# Point mutants of a minibinder against ribosomal protein L30e

The target is 50S ribosomal protein L30e from the DPANN group.

Target sequence: MAKKVEIGKEVTEIKKAIEVGKIVIGTQRTLKSLKLGRLKKIFLANNCPQRTKDDIEYYSKIANVEVVNLEEPNEELGTICKKQFSISVLSIPKEE

Starting binder sequence: SIPDDIARLLRIIRRLKALEARMGRLARATGSRGARRRYRDLEKAYFVEAEATADELQDDEELQ

Predicted structure:
């Protein structure tokens, strides 16, 4: 597929975070870290459930954390992160 | 063993995703507003449980 050969800037950023081990995978881990003020940036799959999006955006506005809506579905994010489960939410922690 | 726990959690996740999909199909097929609401509530519950189980799986992966 021509679209899968072309890698966007967001996917490249995610892959780099995976390589250095500084990626937070999953809705629950992301929400926990977000409420603790530990996140720099959040990525949402294009089929992330609306309730999950609403929760992330609510806390992200309070914490002033950037939220990016990806073109990729949660199944593809699972593959990108080398997981055997779909991933609706990814995040990158702040540098301490 | 950690590999056995990971395999078990993956089977649970697959089962939860199948249940989630089934509830979505039932919700789309029913003409009853009450039944549709109950199916959508179950669908959401299975999604949440699958995500929680994936969290447990990640904890086990980190112990390897």
């Amino acid at each position: 597929m021509a679209k899968k050969v072309e890698i966007g800037k967001e996917v490249t950023e995610i892959k780099k975070a995976i390589e250095v081990g500084k990626i937070v995978i999953g809705t629950q881990r992301t929400l926990k870290s977000l409420k603790l003020g530990r996140l720099k940036k959040i990525f949402l799959a294009n089929n992330c459930p609306q309730r999950t999006k609403d929760d992330i955006e609510y806390y992200s506005k309070i914490a002033n954390v950037e939220v990016v809506n990806l073109e990729e579905p949660n199944e593809e994010l699972g593959t990108i992160c080398k997981k055997q489960f779909s991933i609706s939410v990814l995040s990158i922690p702040k540098e301490e | 063993s950690i590999p056995d726990d990971i395999a078990r959690l993956l089977r649970i996740i697959r089962r939860l995703k199948a249940l989630e999909a089934r509830m979505g199909r039932l919700a789309r097929a029913t003409g009853s507003r009450g039944a549709r609401r109950r199916y959508r509530d179950l669908e959401k519950a299975y999604f949440v449980e699958a995500e929680a189980t994936a969290d447990e799986l990640q904890d086990d992966e980190e112990l390897q």

All structures and binding outcomes come from computational predictions of the complex, and none is measured.

(1) Within the binder, Asp55Glu decreases predicted affinity for the target. Asp55, on the binder's second helix, lies against target Arg29 and forms a salt bridge and a backbone hydrogen bond with it. Glutamate keeps the charge, yet the mutant cannot be placed reliably, suggesting that the extra methylene spoils a close fit. The starting design remains the incumbent.

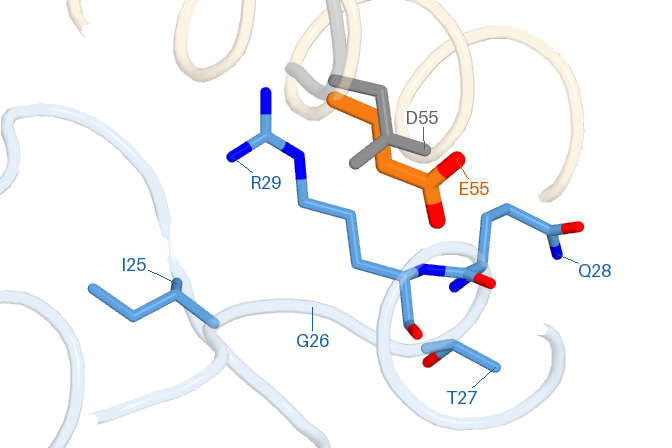
Asp55Glu overlaid on the incumbent's pose, with the old side chain gray, the new one orange and target residues Ile25 to Arg29 blue. In every panel, a dashed line is a polar contact in that particular model; the description keeps to bonds found in a majority of the models.

(2) Predicted binding after Leu57Ala is worse than that of the incumbent. Leu57, on the second helix, rests against target Phe85, while the alanine mutant has no dependable binding mode. A lone methyl group is probably too short to cover the aromatic ring, and leucine stays.

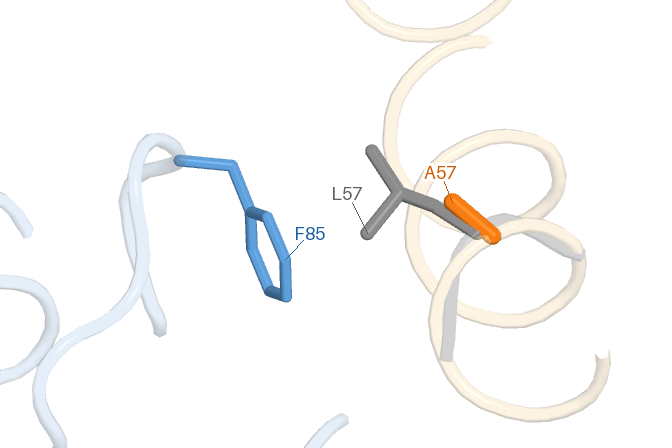
Leu57Ala overlaid on the incumbent's pose, beside target Phe85.

(3) Carrying Leu57Trp, the binder is expected to bind worse than the incumbent. Tryptophan could in principle stack on target Phe85, but the modelled complex is uncertain. The indole may be too bulky for the space leucine occupies, and the mutation is dropped.

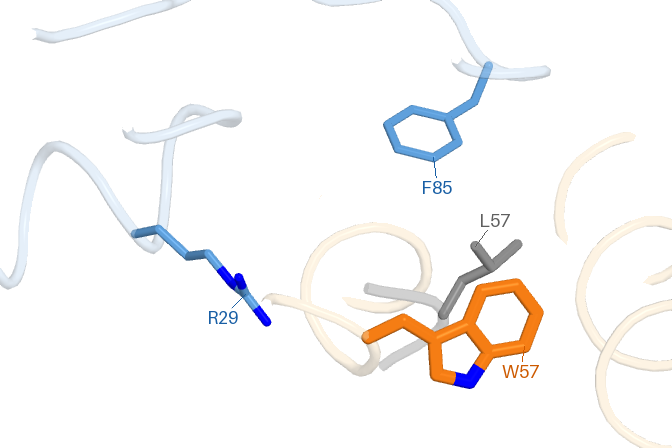
Leu57Trp overlaid on the incumbent's pose, with target Arg29 and Phe85.

(4) For Glu51Asn, the computed binding verdict is unfavorable. Glu51, on the second helix, hydrogen-bonds to target Thr27, and the mutant finds no clear placement. Asparagine can also form hydrogen bonds, but it is shorter and neutral, so it may be a poorer partner for the threonine.

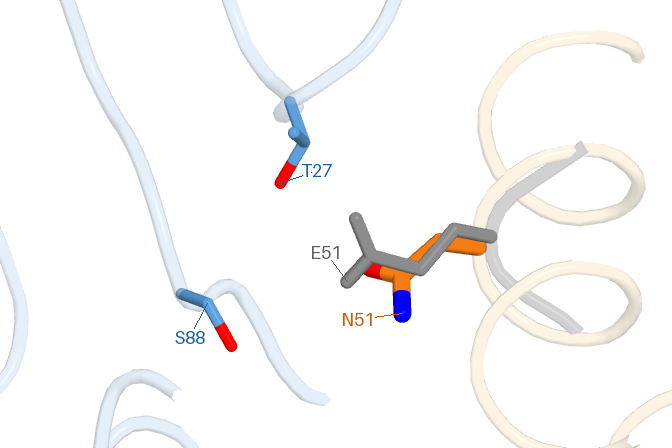
Glu51Asn overlaid on the incumbent's pose, with target Thr27 and Ser88.

(5) The Glu51Ser mutant is assessed next, and its predicted binding is weaker than the incumbent's. Its position on the target is unresolved. Serine offers a hydroxyl but probably cannot span the distance that glutamate covers to target Thr27. Glu51 is retained.

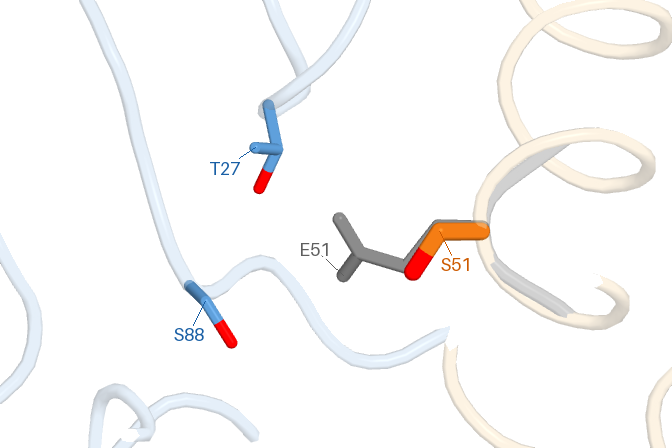
Glu51Ser overlaid on the incumbent's pose, with target Thr27 and Ser88.

(6) The Phe47Tyr mutation lowers the binder's modelled affinity. Phe47, on the second helix, sits against target Pro49, a common pairing of aromatic and proline rings. The mutant yields no trustworthy complex, perhaps because the added hydroxyl is crowded or buried without a partner. Phenylalanine stays.

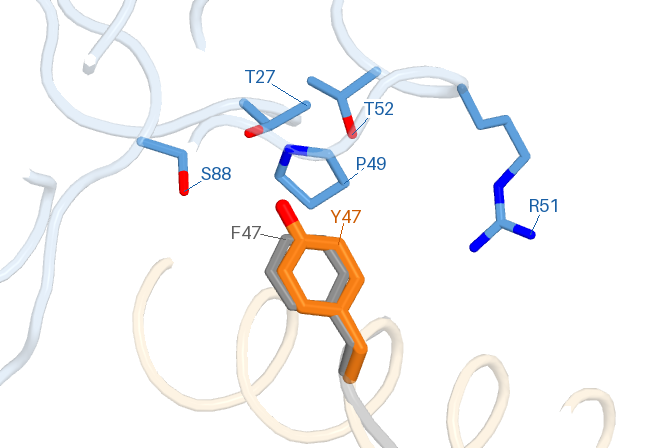
Phe47Tyr overlaid on the incumbent's pose, with target residues including Pro49, Thr52 and Ser88.

(7) Binding after Leu10Gln is predicted to be worse than the incumbent's. Leu10 extends from the first helix to lie along target Gln84, and with glutamine the binder's placement becomes doubtful. A polar amide may pack less well here or loosen the pairing of the binder's helices. The starting design still stands.

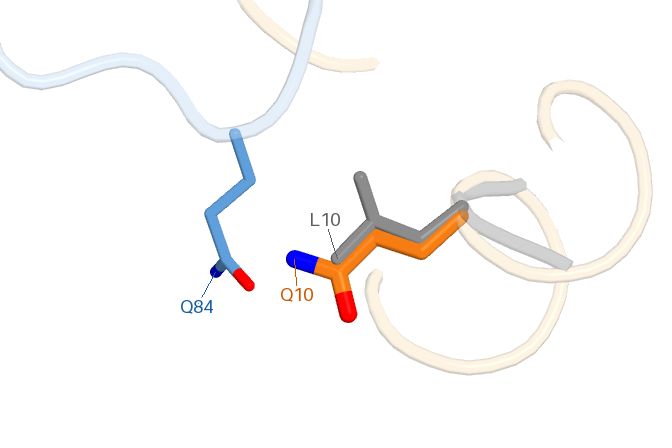
Leu10Gln overlaid on the incumbent's pose, beside target Gln84.

(8) Carrying Leu57Val, the binder is predicted to bind far better than the incumbent. Valine meets target Phe85 as leucine did, so the contacts alone do not explain the gain. Taken with the alanine and tryptophan mutants, the result suggests that a compact, branched side chain reaches the ring without crowding it. This mutant becomes the incumbent.

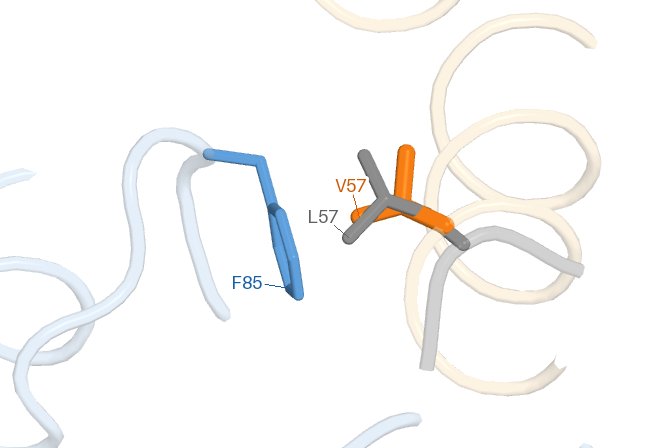
Leu57Val beside target Phe85.

(9) For Lys17Glu, the predicted effect on binding is strongly unfavorable. Lys17, on the first helix, only grazes target Ser86, yet the mutant has no well-defined complex. So light a contact hardly accounts for the loss, and repulsion between the new carboxylate and nearby target Glu75 is one possible cause. Lysine is kept.

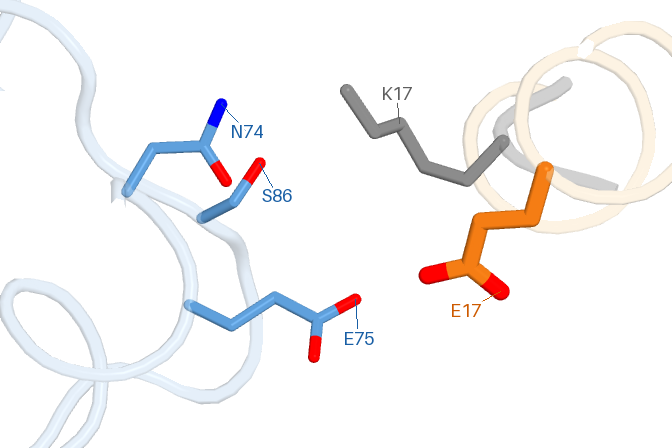
Lys17Glu overlaid on the incumbent's pose, with target Asn74, Glu75 and Ser86.

(10) In the Ala54Val mutant, computed binding is far weaker than the incumbent's. Ala54 lies about a helical turn from binder Val57 and also touches target Phe85. The mutant cannot be positioned with confidence, plausibly because the gap admits a methyl group but not a branched side chain. Alanine remains.

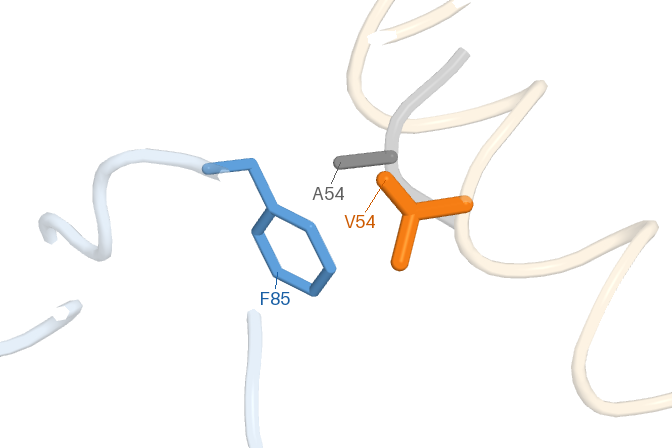
Ala54Val overlaid on the incumbent's pose, beside target Phe85.

(11) Within the binder, Asp60Leu increases predicted affinity. Neither residue makes a lasting target contact from this site late in the second helix, so the effect appears indirect. Leucine favors helices more than aspartate does, and removing a charge from this acidic stretch may steady the neighbors that do meet the target. The new incumbent carries Leu57Val and Asp60Leu.

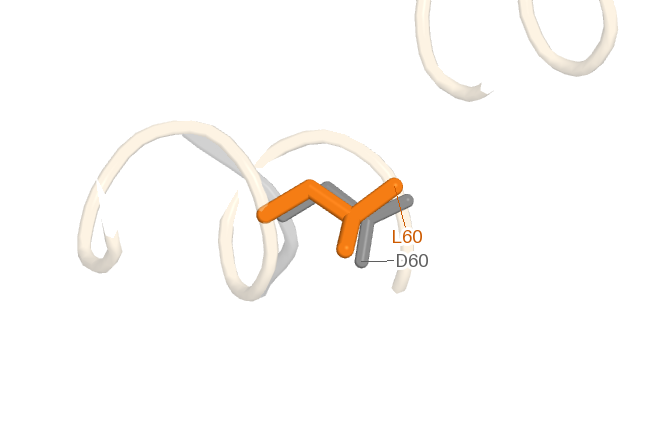
Asp60Leu, with no target residue close enough to be drawn.

(12) Modelled binding after Glu51Ile is far worse than that of the incumbent. The isoleucine side chain cannot replace the hydrogen bond to target Thr27, and the mutant's placement is unreliable. A hydrocarbon group seems ill suited to this polar patch, and the mutation is discarded.

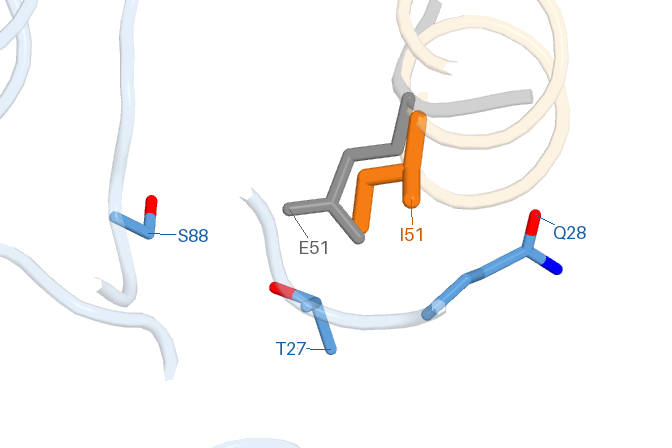
Glu51Ile with target Thr27, Gln28 and Ser88.

(13) With Gln58Phe, the binder is expected to bind far worse than the incumbent. Gln58, on the second helix, nestles among target Ile25, Arg29 and Phe85, hydrogen-bonding to the Ile25 backbone and to Arg29. No convincing complex emerges with phenylalanine, probably because its ring can supply packing but neither hydrogen bond. Glutamine stays.

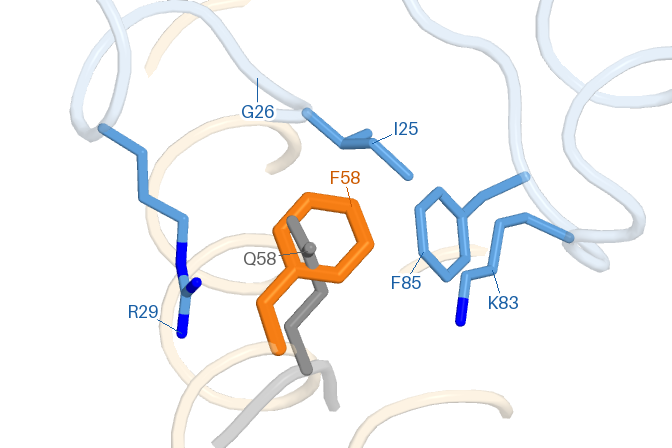
Gln58Phe with target Ile25, Gly26, Arg29, Lys83 and Phe85.

(14) For Glu51Asp, the computed verdict on binding is strongly unfavorable. Aspartate keeps the hydrogen bond to target Thr27 and adds another to target Ser88. Elsewhere, binder Lys17 gains a salt bridge with target Glu75, while binder Phe47 and Asp55 come against target Asn74 and Gly26, respectively. However, binder Gln58 loses its hydrogen bonds to the target's Ile25 backbone and Arg29. The shorter acid may shift the helix, gaining contacts worth less than those it gives up. The incumbent is unchanged.

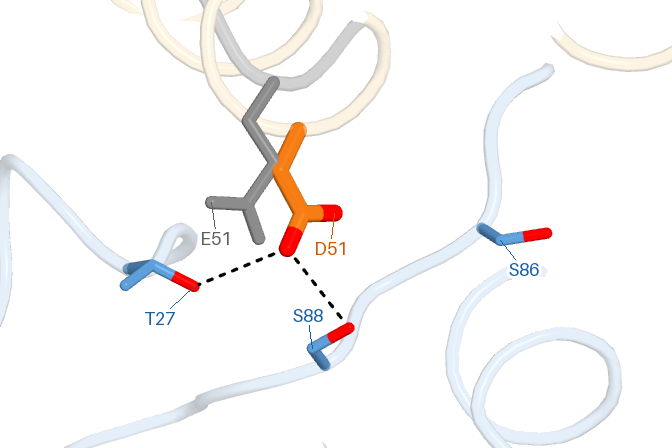
Glu51Asp with target Thr27, Ser86 and Ser88.

(15) The Gln58Arg mutant has far weaker predicted binding than the incumbent. The model gives no settled arrangement to replace glutamine's contacts with target Ile25, Arg29 and Phe85. Arginine can donate hydrogen bonds, but it is longer and would bring a positive charge beside target Arg29, either of which could disrupt the site. It is not carried forward.

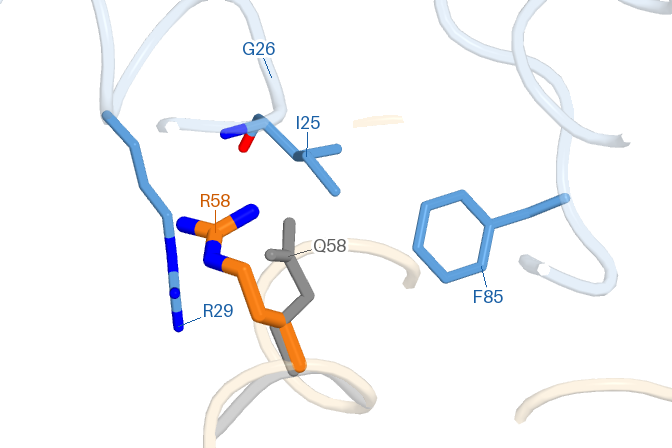
Gln58Arg overlaid on the incumbent's pose, with target Ile25, Gly26, Arg29 and Phe85.

(16) The Gln58Tyr mutation sharply decreases computed affinity. Tyrosine leans on target Arg29 and Lys83, giving up glutamine's hydrogen bonds and its packing with target Ile25 and Phe85. Binder Asp55 gains packing against target Arg29, but binder Glu62 loses its salt bridge to that residue. As with phenylalanine and arginine, the likely shortcoming is the lack of a slim amide that both donates and accepts hydrogen bonds. Gln58 is retained.

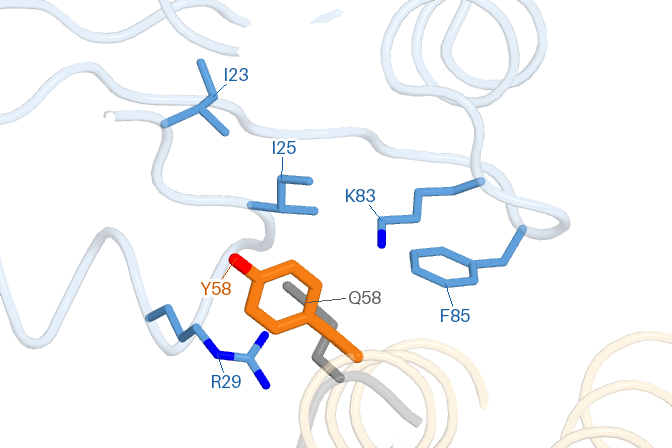
Gln58Tyr with target Ile23, Ile25, Arg29, Lys83 and Phe85.

(17) Predicted binding after Lys44Phe is far better than that of the incumbent. Lys44, on the second helix, lies against the like-charged target Arg51 in the starting design and has no persistent target contact in the incumbent. Phenylalanine settles onto target Pro49 and Arg51. Binder Asp41 also gains a salt bridge with target Arg51, and binder Phe47 now touches target Ser88. The ring probably helps both by adding nonpolar contact and by removing a repelling charge, though this mutant cannot separate the two effects. The mutation is kept.

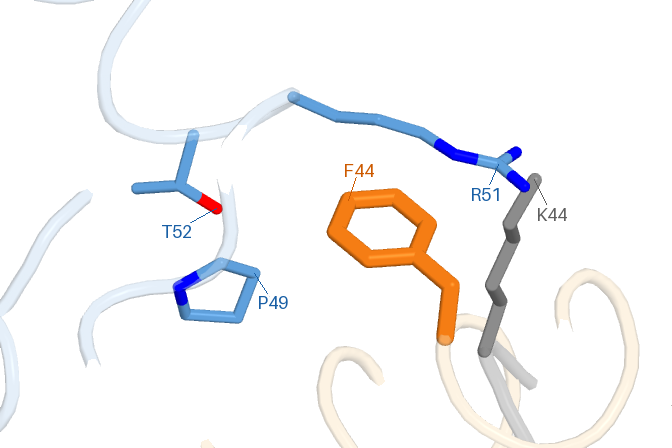
Lys44Phe with target Pro49, Arg51 and Thr52.

The best design overall combines Lys44Phe, Leu57Val and Asp60Leu. It is predicted to bind far better than the starting design, and its interface is modelled with confidence.

Final binder sequence: SIPDDIARLLRIIRRLKALEARMGRLARATGSRGARRRYRDLEFAYFVEAEATADEVQDLEELQ

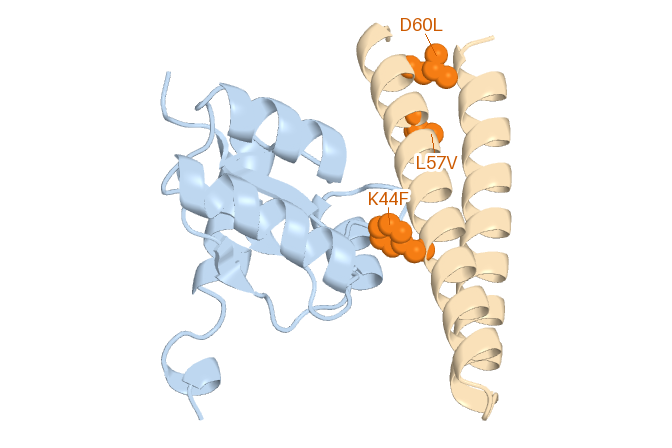
The final complex, with the target pale blue, the binder pale orange and the side chains from Lys44Phe, Leu57Val and Asp60Leu as orange spheres.

The predictions favor a binder whose second helix carries most of the interface, with nonpolar side chains closely matched in size to the target surface. Target Phe85 is best served by alanine at binder position 54 and valine at 57, supported by Ile13 on the first helix. Around target Pro49, phenylalanine is preferred to lysine at binder position 44 and to tyrosine at 47. The first helix also supplies Leu10 against target Gln84 and Lys17 for a hydrogen bond to target Ser86. Away from the contact surface, leucine is favored over aspartate at binder position 60.

The favored polar residues are binder Glu51, which reaches target Thr27, and binder Gln58, whose amide engages the target's Ile25 backbone and Arg29. Acidic binder residues complement the target's positive charges: Asp55, Asp59 and Glu62 pair with Arg29, Glu61 with Lys83, and Asp41 with Arg51. The predictions argue against changing side-chain length at binder positions 51 and 55, even with the charge preserved, and against neutral replacements at 51. They also disfavor an aromatic ring or arginine at 58, glutamate at 17, glutamine at 10, added bulk at 54, and a very small or very large side chain at 57.